# A minibinder against a DUF4136 protein

The target is a DUF4136 domain-containing protein from Flavobacteriales. Its site combines strands, helices and loops, with charged side chains set among aromatic and aliphatic ones.

Target sequence: MKKLILPIMISTAFALQSCTVMKVSEKQEDGYFQSTKKAVVLVNKPFDLDEHKQLLVVPNSTFMKGMAEKIGYFDRVITFEELESEIIKDGKQDDIGSMSGKIGINNIYRKYKKFLYLRFDDNKEKSKRIQLKLINPENFDEIFVGDTLFDEIWTGVNDQNTFNPLFNSLISYIEEHSKTYKNKK

Starting minibinder, 69 residues: MTDDELYKAAQKILDGYKNLKIKVLVNVIVLSMWLDGDTKKLDKLKEVASKSDSPELKEIVKEIIKVAQ

The binder's helix 2 supplies most of the interface, assisted by helix 1. Each step tests a change to the running best, initially the starting design. All structures, and all verdicts on whether binding improves, weakens or holds, come from computation rather than measurement.

## The face of helix 2

N27E puts a charge on a helix 2 residue that rests against target P59. The variant is far inferior by the score. The glutamate still meets P59, but the binder shifts, parting its L20 from target F163 and its W34 from target V58, while its L35 reaches target Y117. A carboxylate is probably costly to shield from water beside the nonpolar proline.

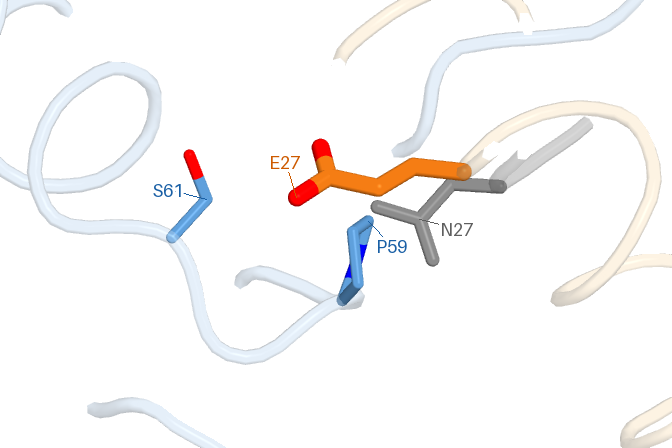
N27E beside target P59 and S61, with the old side chain gray, the new one orange and target residues blue. Only one of the repeated predictions is pictured each time, with dashes for its possible hydrogen bonds; only those that persist from model to model count as bonds in the text.

K21N replaces a helix 2 lysine that touches target V157 and forms a salt bridge with target E152. The two designs are about level in silico, and lysine stays. Asparagine hydrogen-bonds to E152 and the V157 backbone and touches target F150, which may offset the lost ion pair.

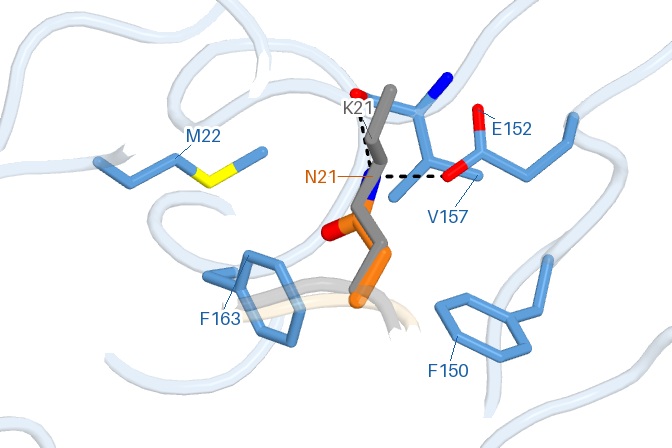
K21N with target M22, F150, E152, V157 and F163.

L31W enlarges a helix 2 leucine seated against target V58, P59 and R119. It underperforms heavily in silico. The indole leaves P59 and reaches target I105 and Y117. Other contacts form nearby, but binder D4 loses target S100 and binder W34 loses V58, suggesting that the ring fits only by unsettling existing packing.

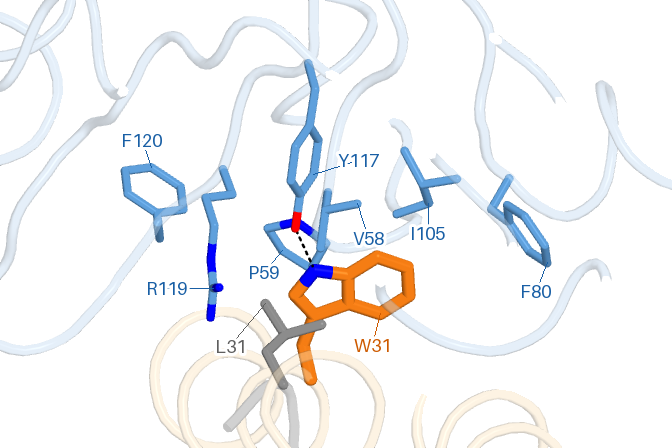
L31W among target V58, P59, I105, Y117 and R119.

## Helix 1 and the flank of helix 2

Q11D alters a helix 1 glutamine that only grazes target P59 and N60. The result is inferior by the score. Aspartate settles against P59, the binder shifts, and binder D36 trades its salt bridge with target R119 for one with target K102. As with N27E, an acid seems ill suited to this proline's surroundings.

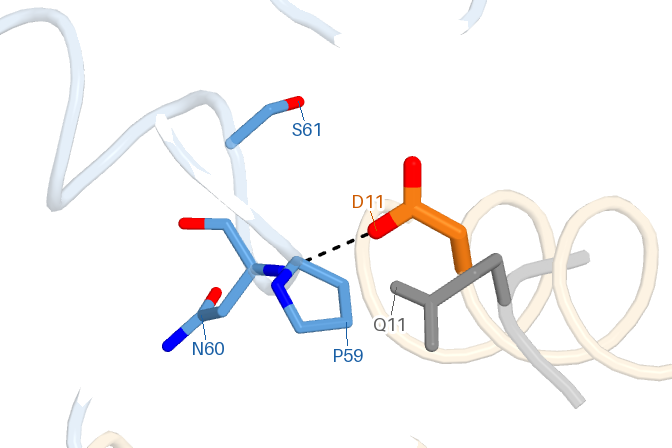
Q11D beside target P59, N60 and S61.

S32F puts an aromatic ring in place of a helix 2 serine that lightly brushes target R119. By the score it is far inferior. The binder cannot be placed reliably, so its new contacts are unknown; the ring may simply lack room.

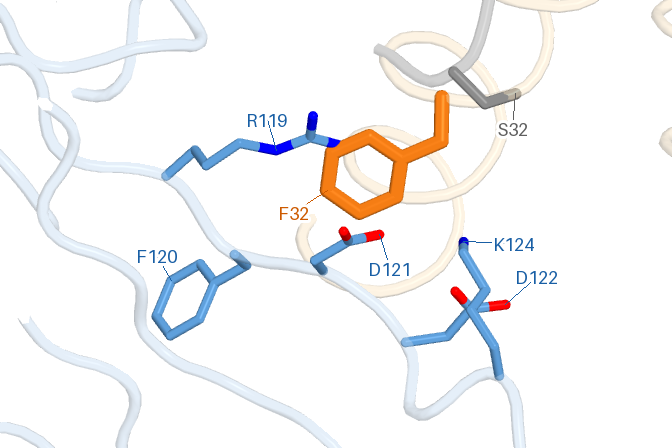
S32F laid onto the earlier design's pose, near target R119, F120, D121, D122 and K124.

S32Y exchanges the same serine, at the edge of target R119, for tyrosine. This variant underperforms by a wide margin in silico. Again no trustworthy complex emerges. Since restoring a hydroxyl does not help, bulk is the likelier problem for both rings.

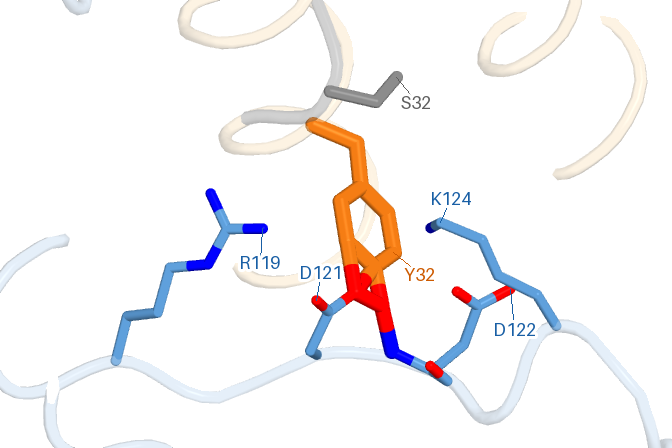
S32Y with target R119, D121, D122 and K124.

## The binder's outer surface

D3L removes an acid from helix 1, at a position with no lasting target contact. It outperforms the starting design in silico and becomes the running best. Leucine makes no lasting contact either, but the binder shifts and its K21 meets target F150. The benefit may be indirect, through charge or helix stability; the contacts do not settle it.

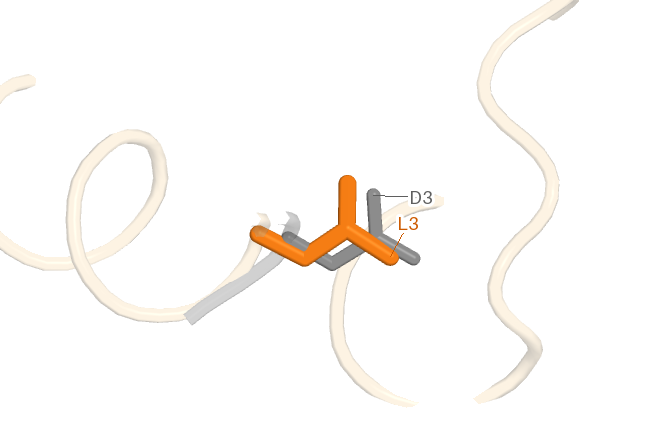
D3L, with no target residue near enough to draw.

E47K reverses a charge on helix 3, where the glutamate has no steady partner on the target. The score is essentially unmoved, and the change is dropped. Lysine also stays clear of the target. Adjustments elsewhere, including a hydrogen bond from binder S32 to target R119, bring no net predicted gain.

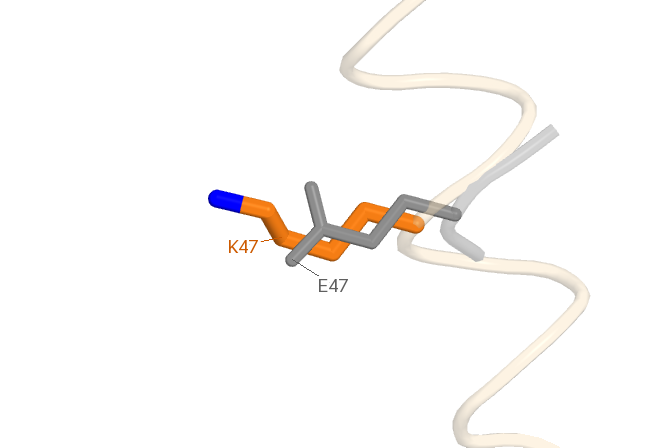
E47K, with no target residue within drawing range.

## Along helix 2

L35V shortens a leucine near the end of helix 2 that lies against target G101 and R119. It performs comparably in silico and is not kept. Valine touches target K102, I105 and Y117, and its backbone hydrogen-bonds to that of K102. This patch apparently accommodates either aliphatic shape.

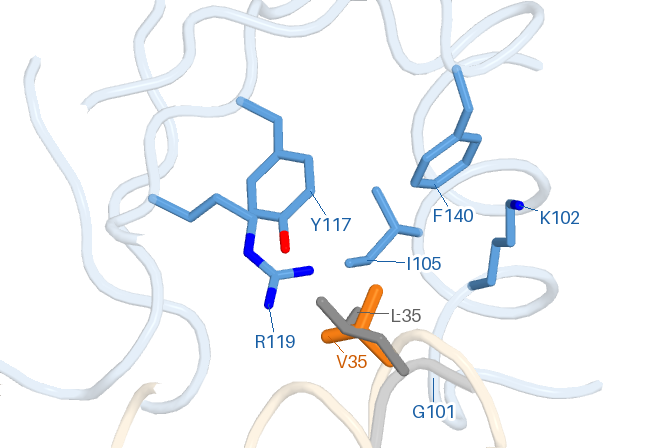
L35V near target G101, K102, I105, Y117 and R119.

V28I adds a carbon to a mid-helix valine lying on target F120, D121 and D122. The score scarcely distinguishes them, so valine remains. Isoleucine touches the same residues, suggesting room for a little growth but no reward for it.

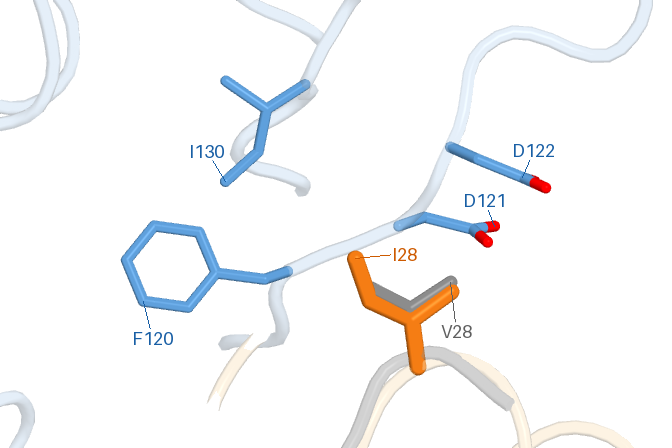
V28I with target F120, D121, D122 and I130.

L20I moves the branch point of a side chain that contacts target F63 and F163 from the start of helix 2. The outcome is roughly a tie in silico, and leucine stays. Isoleucine retains only F63, which seems to be enough with this branched shape.

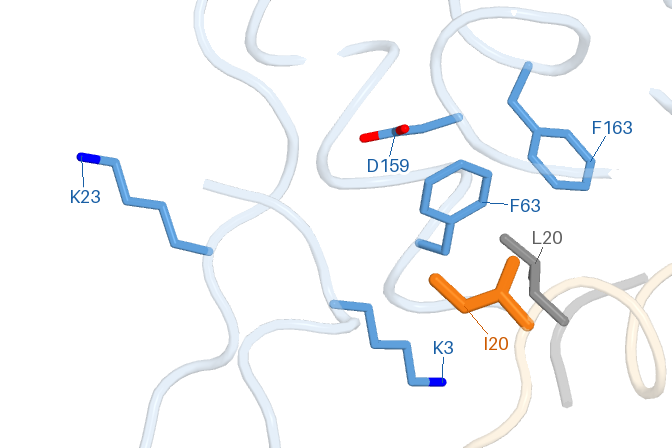
L20I near target K23, F63, D159 and F163.

D36Y replaces an aspartate at the other end of helix 2, which in the running best only skims target K102. It is neither superior nor inferior by the score and is set aside. Tyrosine lies against K102 and packing grows elsewhere, but binder Y7 loses its hydrogen bond to the backbone of target N60. These effects may cancel.

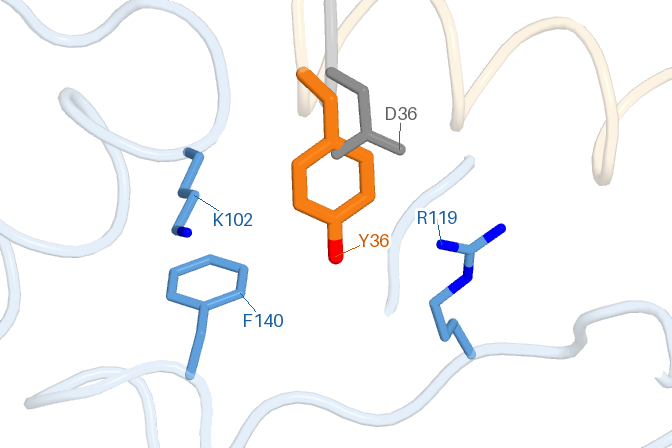
D36Y with target K102, R119 and F140.

## Around the target's F150 loop

P55S exchanges a helix 4 proline that has no persistent contact with the target. The variant about matches the running best in silico and is not adopted. Serine finds no steady partner either, consistent with a peripheral position.

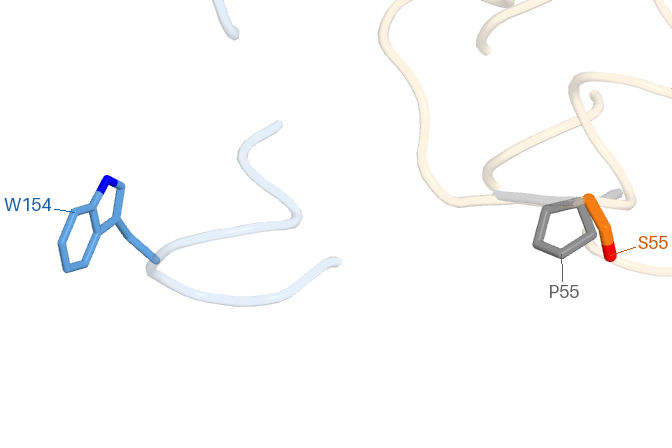
P55S near target W154.

K21S truncates the helix 2 lysine, which now lies along target F150, V157, T162 and F163 and hydrogen-bonds to T162 and the V157 backbone. By the score little changes, and lysine is retained. Serine keeps only F150; the contacts do not explain why losing so much costs so little.

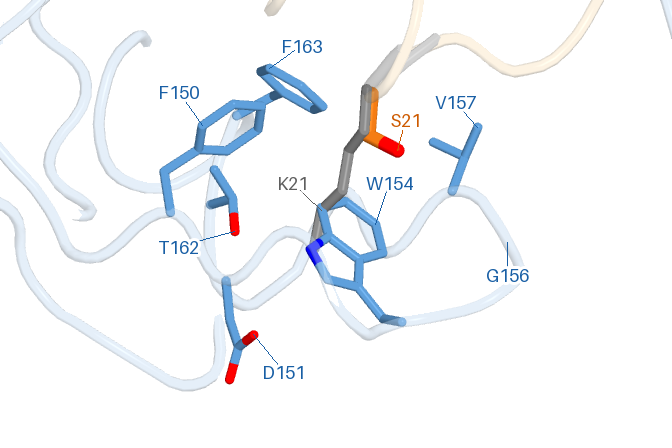
K21S with target F150, D151, V157, T162 and F163.

L25K introduces a charge where a helix 2 leucine leans on target F150 and I153. The variant is superior by the score and becomes the running best, with D3L carried along. Lysine keeps F150, meets target W154 and forms a salt bridge with target E152. Binder N19 now hydrogen-bonds to the W154 backbone, and binder K21 gains a salt bridge to target D151 and a hydrogen bond to its backbone. Lysine probably suits this mixed loop because its hydrocarbon stem can lie on the rings while its tip reaches an acid.

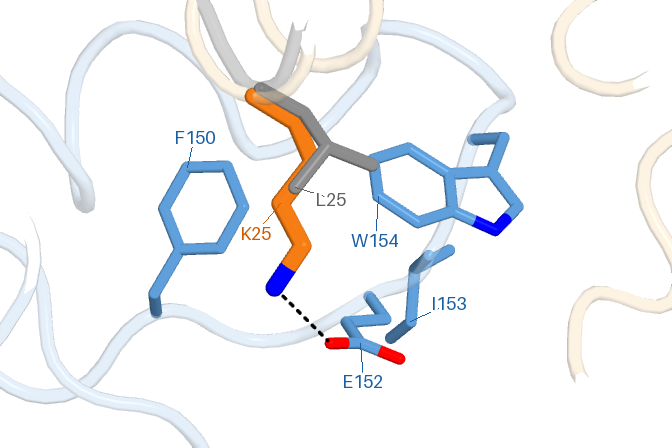
L25K beside target F150, E152, I153 and W154.

## The hydrophobic patch at target F163

L20M puts an unbranched chain at the start of helix 2, where leucine now touches target K23, F63, D159 and F163. It underperforms the running best in silico. Methionine keeps only F63. Binder K21 switches its salt bridge from target D151 to D159, binder N19 loses its bond to target W154, and binder Y7 leaves target P59. Isoleucine also kept only F63, without penalty in an earlier background, so methionine's flexibility or these wider rearrangements may be responsible.

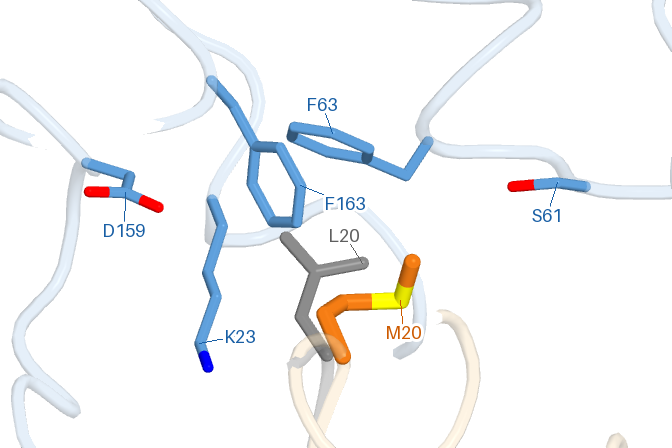
L20M near target K23, F63, D159 and F163.

V24M lengthens a helix 2 valine nestled among target F120, I130 and F163. The score rates it inferior. Methionine exchanges I130 for target P59, while binder Y7 loses its hold on P59 and target N60, and binder N19 its bond to target W154. The longer chain seems to intrude on Y7's place, and new polar contacts elsewhere do not compensate.

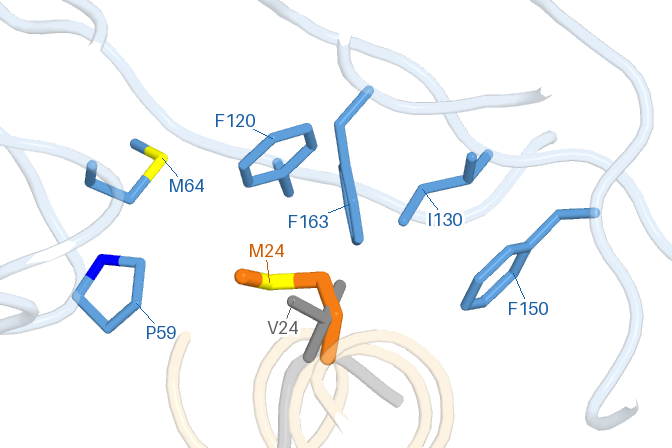
V24M among target P59, F120, I130 and F163.

## The whole interface

The best design overall is D3L+L25K. It is far superior to the start by the score, and its interface is predicted with confidence.

Final sequence: MTLDELYKAAQKILDGYKNLKIKVKVNVIVLSMWLDGDTKKLDKLKEVASKSDSPELKEIVKEIIKVAQ

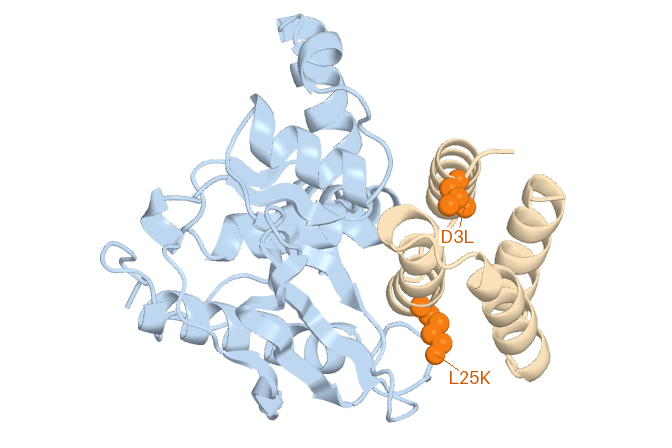
The final complex, with the target pale blue, the binder pale orange and the side chains changed by D3L+L25K as orange spheres.

The predictions favor a binder helix with branched aliphatic side chains along its contact face: L20 against target F63 and F163, V24 and V28 over target F120, and L31 against target V58, P59 and R119. Binder W34 and L35 extend this face, while D4, Y7 and K8 on helix 1 meet target S100, P59 and E84, respectively; of these, only L35 was varied. Isoleucine at binder position 20 or 28 and valine at 35 are tolerated where tested, without gain.

At the target's aromatic and acidic loop from F150 to W154, the predictions prefer lysine to leucine at binder position 25, where it offers both packing and a salt bridge. Binder position 21 accepted smaller polar residues before that change, despite the lysine's many contacts. Away from the interface, leucine is favored over aspartate at binder position 3, for reasons that remain unclear.

Predicted binding suffers from acids at binder positions 11 and 27 beside target P59, from large rings at binder positions 31 and 32, and from methionine at 20 and 24.